Mutations in a nanobody designed against a Nostoc CopG domain protein

The target is the ribbon-helix-helix protein CopG domain-containing protein from Nostoc.

Target sequence: MKSKESISYNTDPATMSSAVIAATAMGVSIEEIVRRAIREFASSLQSETRNCKEGRSKATTVYIYDEPTKRILQDTVTRTHLTKSTVVHKCLKKYLECYKLQIKQELEMLKDRLDRAAEVLAA

Starting nanobody, numbered sequentially along the chain: QVQLQESGGGLVQAGGSLRLSCAASGTISSILLYGWYRQAPGKERELVASILITGTTNYADSVKGRFTISRDNAKNTVYLQMNSLKPEDTAVYYCAVATLDSDDPDSFYDYWGQGTQVTVSS

A model of the two together, with the target as the first chain:
Amino acid sequence: MKSKESISYNTDPATMSSAVIAATAMGVSIEEIVRRAIREFASSLQSETRNCKEGRSKATTVYIYDEPTKRILQDTVTRTHLTKSTVVHKCLKKYLECYKLQIKQELEMLKDRLDRAAEVLAA
Amino acid sequence: QVQLQESGGGLVQAGGSLRLSCAASGTISSILLYGWYRQAPGKERELVASILITGTTNYADSVKGRFTISRDNAKNTVYLQMNSLKPEDTAVYYCAVATLDSDDPDSFYDYWGQGTQVTVSS
């Protein structure tokens, strides 16, 4: 493993809020959510004429540690002529749309496990 | 179907405190998390704080250490305690909830309140 790569990207507040919820529900970091999104959805991205018109405020920085994900990201940038920031943003949106129900179900299951653990400790 | 009603907004001097409340009614057993969002004029809506059914909380960096989200299960109410208020906290504050029922692909939050105005004067 060579070195960490930090990626600063802009996204809308609603997308960032949903990513935080996803990370919490799945018990993983935001970086892991971003890695999963890139790995699954980067290949589906096209050079495109549709522009995102959502206002973006502050850049968010994530770290990508693994070479396969870094390669997928760079290859996608080369293929699509999108910026790294746009690739990450689009992949993240696709991930959250695709897995919304699963993320909610994981939250419910997590609550059930915590309630069960509390019950056992009270016995 | 969940209905949300915010209260507790108003005008306060910088350095002051306010406590917002959001009372939930309807199918409240289906609620997986509560969120507080805010929107200032000319800015986009942003997350302030959230609390999952597990009790886990999350805060925007801009409010950490000053704001506290909490809930009272007996009253089906979520609160936002806002201390050390600054003029940049001026915004309309919205309560939102996520349930299993949503099919909106762009948001986890299925239901939103009407909002309550918070104004912090210098």

All structures and binding effects described here are computed, and none has been measured.

The first design changes binder CDR2 from T to F at position 54 and from T to R at position 56. As long as these mutations are included, the binder is predicted to underperform its parent, the starting nanobody. In the parent, T54 packs against target L110 and L114, and T56 against target T24. The variant cannot be placed on the target with confidence, so its contacts are unknown. A rigid ring and a long charged side chain may be hard to fit where two small threonines sat, although either mutation could be responsible alone. Neither is kept.

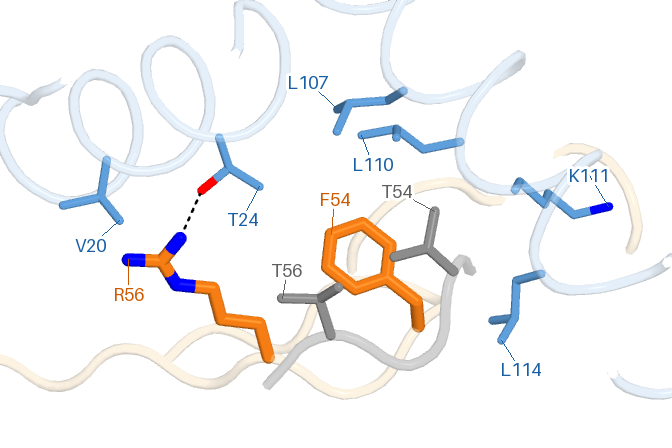
T to F at position 54 and T to R at position 56, near target T24, L110 and L114, with old side chains in gray, new ones in orange and target residues in blue. Throughout, dashed lines are the polar contacts of just the one model drawn; some don't hold up in repeat predictions, and the text doesn't count them.

The next design carries I to G at position 53 in CDR2 and T to D at position 99 in CDR3. For this pair, the model expects binding to fall. Parent I53 lies against target K111, and the backbone of T99 forms a hydrogen bond with target K104. No reliable complex emerges for the variant. Glycine removes the side chain that met K111 and makes the loop more flexible, while aspartate adds a charge where the contact was made by the main chain. The two effects cannot be separated, and the parent is unchanged.

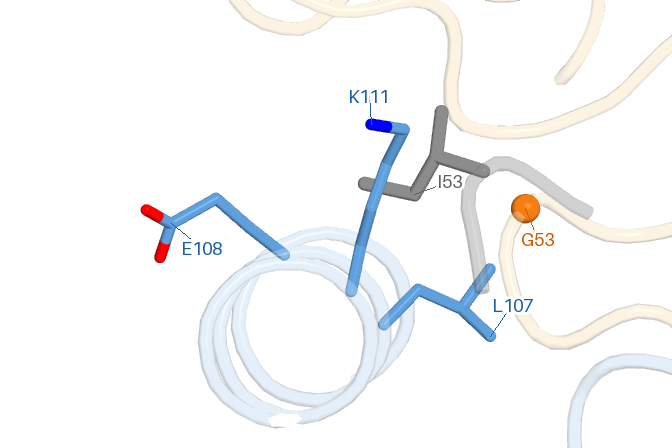
I to G at position 53, with target L107, E108 and K111.

With D to Y at position 104 of the binder, predicted affinity is about matched to the parent. This CDR3 residue reaches target K100 through a backbone hydrogen bond both before and after the mutation, which may explain why such a different side chain is tolerated. Elsewhere, binder L52 gains contact with target I21. Binder Y37 and S102 lose their hydrogen bonds to target S17 and K100, respectively, and binder D106 loses its salt bridge to target K93. These shifts bring no clear net change, and the mutation is not adopted.

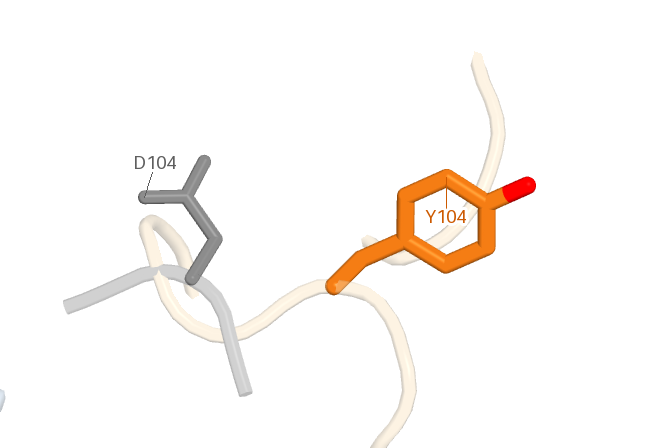
D to Y at position 104, with the old binder laid onto the new pose and no target residue close enough to draw.

A variant with L to E at position 52 in CDR2 and Y to F at position 109 in CDR3 is predicted to associate with the target less readily than the parent does. Parent L52 rests on target T24 and L107, and Y109 on target I21. The variant's binding mode is too uncertain to read. Glutamate would bring a negative charge onto an uncharged patch, where shedding its water is costly. That seems a larger disturbance than removing a tyrosine hydroxyl, but this design does not distinguish the two. Both mutations are dropped.

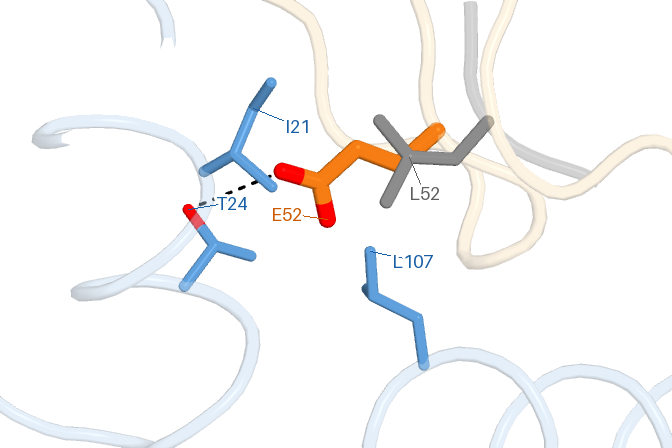
L to E at position 52, with target I21, T24 and L107.

If the binder undergoes I to Y at position 53 and N to Y at position 58, both in CDR2, its complex with the target is expected to form more readily. Y53 keeps the contact that isoleucine made with target K111 and also reaches target D115, with which it packs and forms a hydrogen bond. N58 touched only target V20, whereas Y58 spreads across P13, M16, S17 and V20. Nearby, binder L47 now meets target P13 and A14, and the backbone of binder S29 bonds to target K111. The hydrogen bond from binder Y37 to target S17 is lost, as are the contacts of binder P105 with target E97 and of binder D106 with target K93. Tyrosine plausibly suits both sites because it offers a broad ring for covering a helix surface and a hydroxyl for polar neighbors. The gain belongs to the pair, and this design becomes the parent.

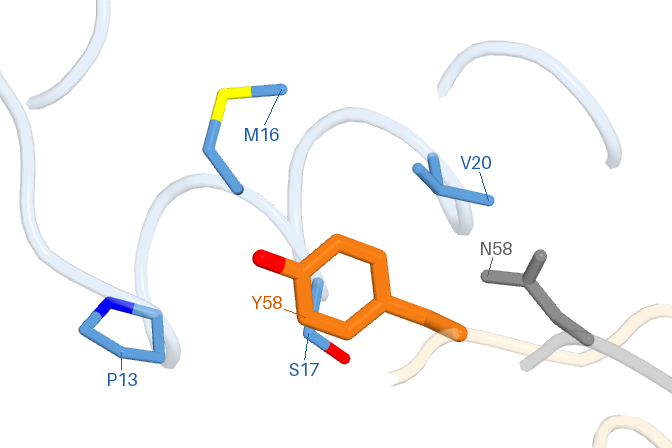
N to Y at position 58, with target P13, M16, S17 and V20.

Carrying L to D at position 32 in CDR1, the binder forms an interaction with the target that is predicted to be much weaker than that of the parent. Binder L32 sits against target K104, L107 and E108, and with aspartate in its place the model finds no dependable arrangement of the two proteins. Although two of these target residues are charged, their side chains have hydrocarbon stems on which a leucine can pack. Aspartate probably forfeits that packing and may also be repelled by E108. The parent keeps its leucine.

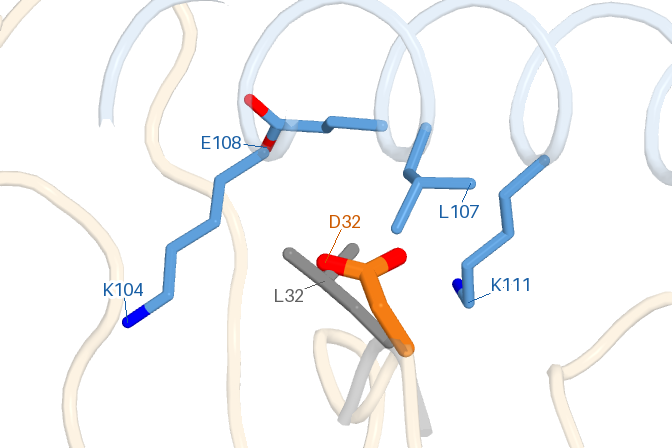
L to D at position 32, laid onto the earlier design's pose, with target K104, L107, E108 and K111.

As long as it includes L to A at position 32, the binder is expected to fall far short of the parent. Here too, the packing on target K104, L107 and E108 gives way to an uncertain complex. Alanine adds no charge, so repulsion cannot be a general explanation for the losses at this position. Alanine and aspartate both lack leucine's nonpolar bulk, which suggests that the site needs to be filled. The mutation is discarded.

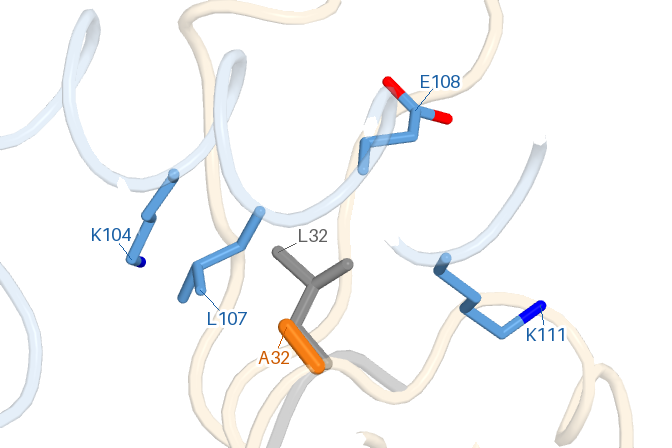
L to A at position 32, laid onto the earlier design's pose, with target K104, L107, E108 and K111.

For F to Y at position 108 in CDR3, the model expects binding to fall sharply. Parent F108 bridges two helical stretches of the target, touching S18 and I21 on one and K100, I103 and K104 on the other, while its backbone bonds to K104. The tyrosine variant has no well-defined position on the target. Since the only addition is a hydroxyl, a likely reading is that the ring occupies a snug site with no room or suitable partner for a polar tip. F108 stays.

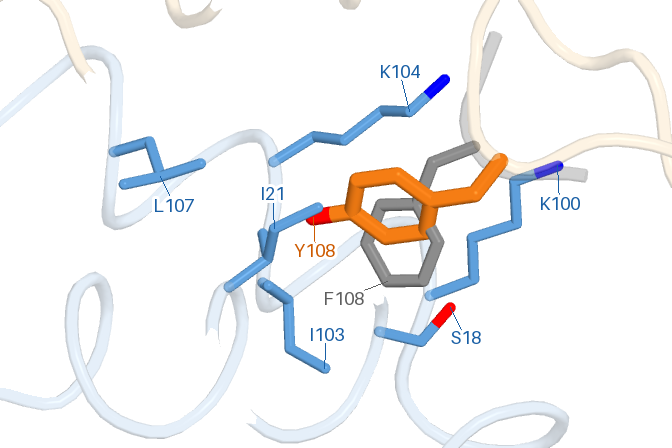
F to Y at position 108, with target S18, I21, K100, I103, K104 and L107.

With L to Q at position 52 of the binder, predicted affinity increases relative to the parent. Leucine here contacts target I21, T24 and L107. Glutamine gives up L107, stays against I21 and T24, and adds a hydrogen bond to T24. Neighboring binder Y53 also gains packing on target L114. The neutral amide seems well matched to a threonine, which presents both a methyl group and a hydroxyl. The site therefore accepts polarity, and if the similarly shaped glutamate contributed to the earlier loss, its charge is the more likely cause. Q52 is carried into the new parent.

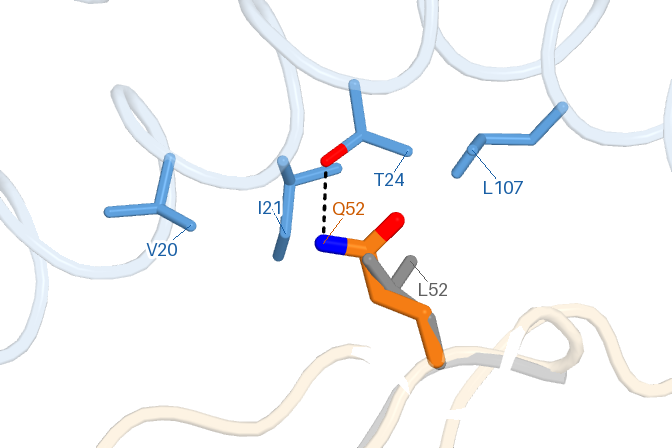
L to Q at position 52, with target V20, I21, T24 and L107.

The variant with T to I at position 54 is predicted to associate with the target more readily than the parent does. In the current parent, binder T54 only grazes target T24, L110 and L114, whereas I54 packs against each of them. Binder S30 comes into contact with target K111, and the backbone bond from binder S29 to that lysine disappears. Isoleucine keeps the branching of threonine but is slightly larger and wholly nonpolar, which probably suits the leucines of this patch. Phenylalanine may have been too large here, although it was tested only alongside arginine at position 56. This design becomes the parent.

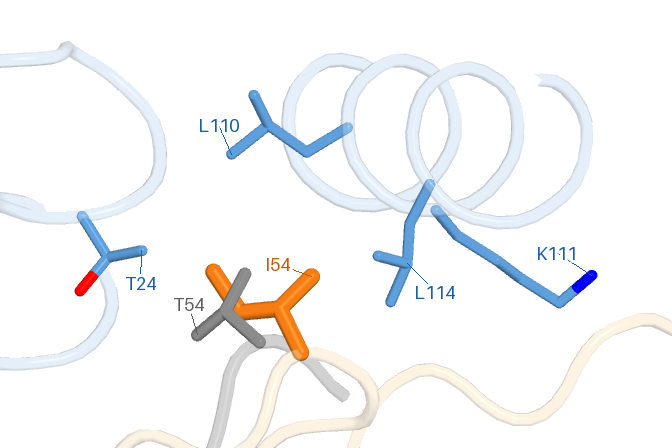
T to I at position 54, with target T24, L110, K111 and L114.

If binder CDR1 undergoes I to Y at position 31 and L to I at position 32, the complex is expected to form far less readily. Parent I31 makes only marginal contact with target K111, while L32 holds its place on target K104, L107 and E108. The model cannot settle on a bound structure for the variant. Isoleucine is as large as leucine but branches closer to the backbone, so it may fit this site poorly, in keeping with the sensitivity already seen there. The bulky tyrosine could equally distort the loop. Neither mutation is retained.

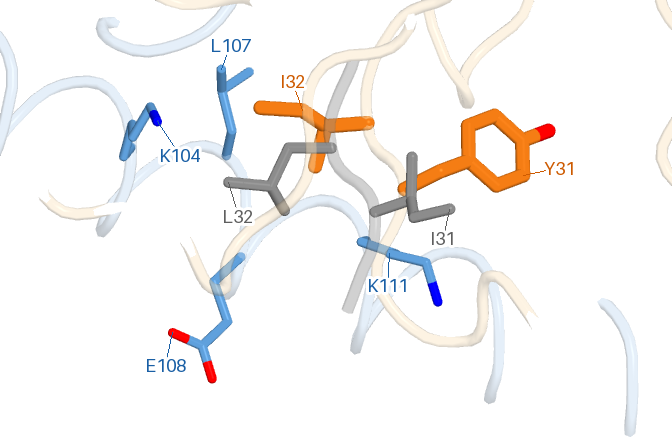
I to Y at position 31 and L to I at position 32, with target K104, L107, E108 and K111.

Carrying S to T at position 30 and D to N at position 104, the binder forms an interaction with the target that is predicted to roughly match that of the parent. Binder T30 lies against target K111 as serine did, and binder N104 preserves the backbone hydrogen bond to target K100. Both mutations are conservative and leave the contacts as they were. Together with the earlier tyrosine, this suggests that the side chain at binder position 104 matters little. The parent is unchanged.

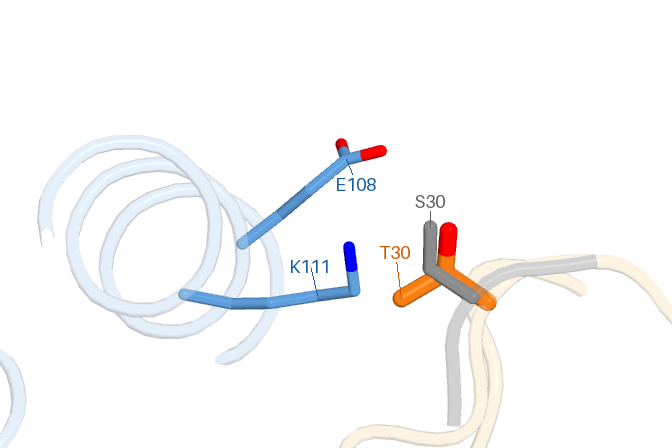
S to T at position 30, with target E108 and K111.

As long as S to N at position 50 and Y to K at position 58 are included in CDR2, the binder is predicted to underperform the parent by a wide margin. N50 forms a hydrogen bond to target S17, just as serine did. K58, however, touches only S17, where the tyrosine covered target P13, M16, S17 and V20. Binder L47 also loses target P13 and A14, and at target K111 the backbone bond from binder S29 returns in place of the packing by S30. The contacts point to position 58, where a flexible, charged lysine seems a poor substitute for a flat ring on a mostly nonpolar surface, but a contribution from N50 cannot be excluded. Both mutations are dropped.

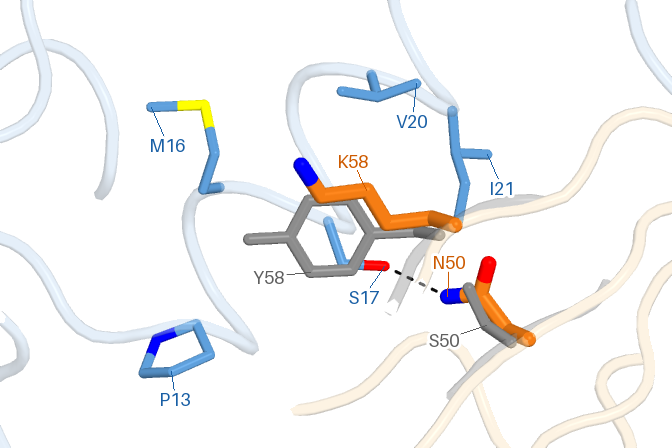
S to N at position 50 and Y to K at position 58, with target P13, M16, S17, V20 and I21.

For Y to F at position 109 alone, the model expects binding to hold. Neither residue makes a persistent contact with the target in this background, so the hydroxyl appears dispensable. This adds weight to glutamate at position 52 as the cause of the earlier paired loss, with the caveat that binder Y109 still touched target I21 at that stage. The mutation is not adopted.

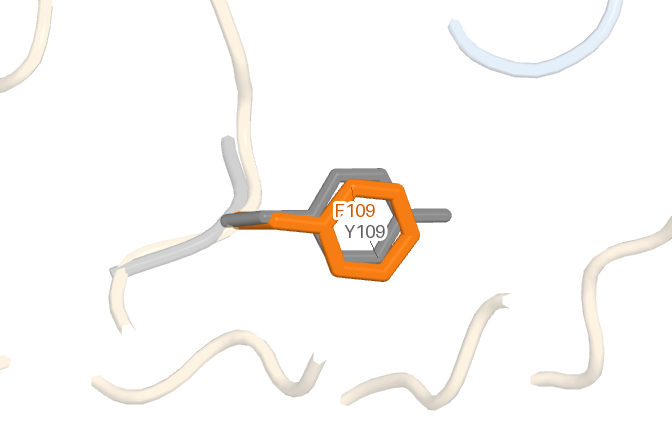
Y to F at position 109, with no target residue close enough to draw.

With L to A at position 33 in CDR1 and P to S at position 105 in CDR3, predicted affinity increases relative to the parent. Binder L33 packed against target I21, which A33 merely brushes. Binder P105 was only loosely in touch with target E97 and K100, whereas S105 forms a backbone hydrogen bond to K100. The corresponding bond from binder D104 is lost, as is the packing of binder S30 on target K111 and of binder Y58 on target V20. The contacts do not readily explain the gain. Replacing proline may let CDR3 settle more comfortably, but neither mutation is tested alone. Both are kept.

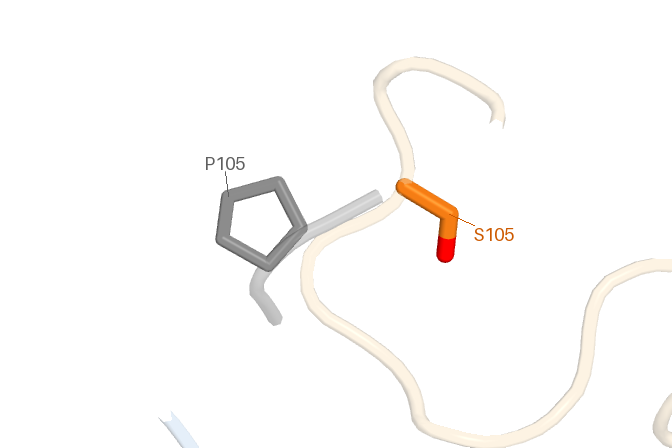
P to S at position 105, with the old binder laid onto the new pose and no target residue close enough to draw.

This last design is the best overall. It carries A33, Q52, Y53, I54, Y58 and S105, has a confidently modelled interface, and is predicted to bind far better than the starting nanobody.

Final sequence: QVQLQESGGGLVQAGGSLRLSCAASGTISSILAYGWYRQAPGKERELVASIQYIGTTYYADSVKGRFTISRDNAKNTVYLQMNSLKPEDTAVYYCAVATLDSDDSDSFYDYWGQGTQVTVSS

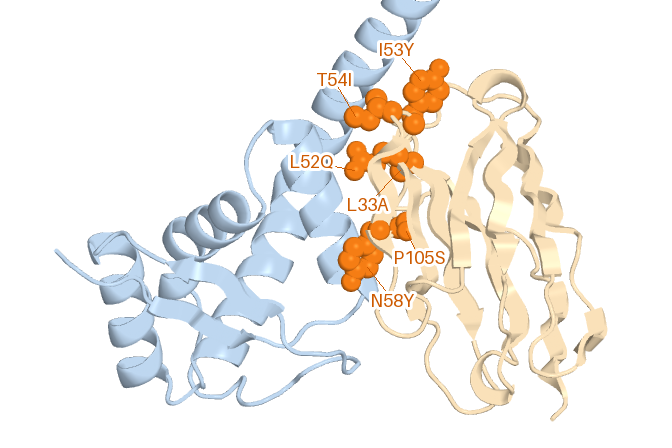
The whole final complex, with the target in pale blue, the binder in pale orange and the side chains that differ from the start as orange spheres.

The predictions favor a binder that covers two helical stretches of the target, from P13 to T24 and from K100 to D115. Binder L32, on target K104, L107 and E108, and binder F108, between target I21, K100 and K104, appear to be nonpolar anchors that are best left intact. In CDR2, the favored residues are a neutral amide at position 52 to bond with target T24 and a branched aliphatic side chain at position 54 for target L110 and L114. Tyrosines at positions 53 and 58 are favored as a pair, the first reaching target K111, L114 and D115 and the second covering target P13, M16 and S17 beside binder L47. CDR3 holds target K100 and K104 largely through backbone hydrogen bonds, supported by packing from binder L100 and a salt bridge from binder D110 to target K104. Alanine at position 33 and serine at position 105 are also favored together, while binder positions 30, 104 and 109 tolerate the substitutions tried.

The predictions argue against shrinking or charging binder position 32 and against adding a hydroxyl at position 108. Less certainly, because these mutations were made in pairs, they also disfavor charged side chains at positions 52, 56, 58 and 99, glycine at 53, aromatic rings at 31 and 54, and isoleucine at 32.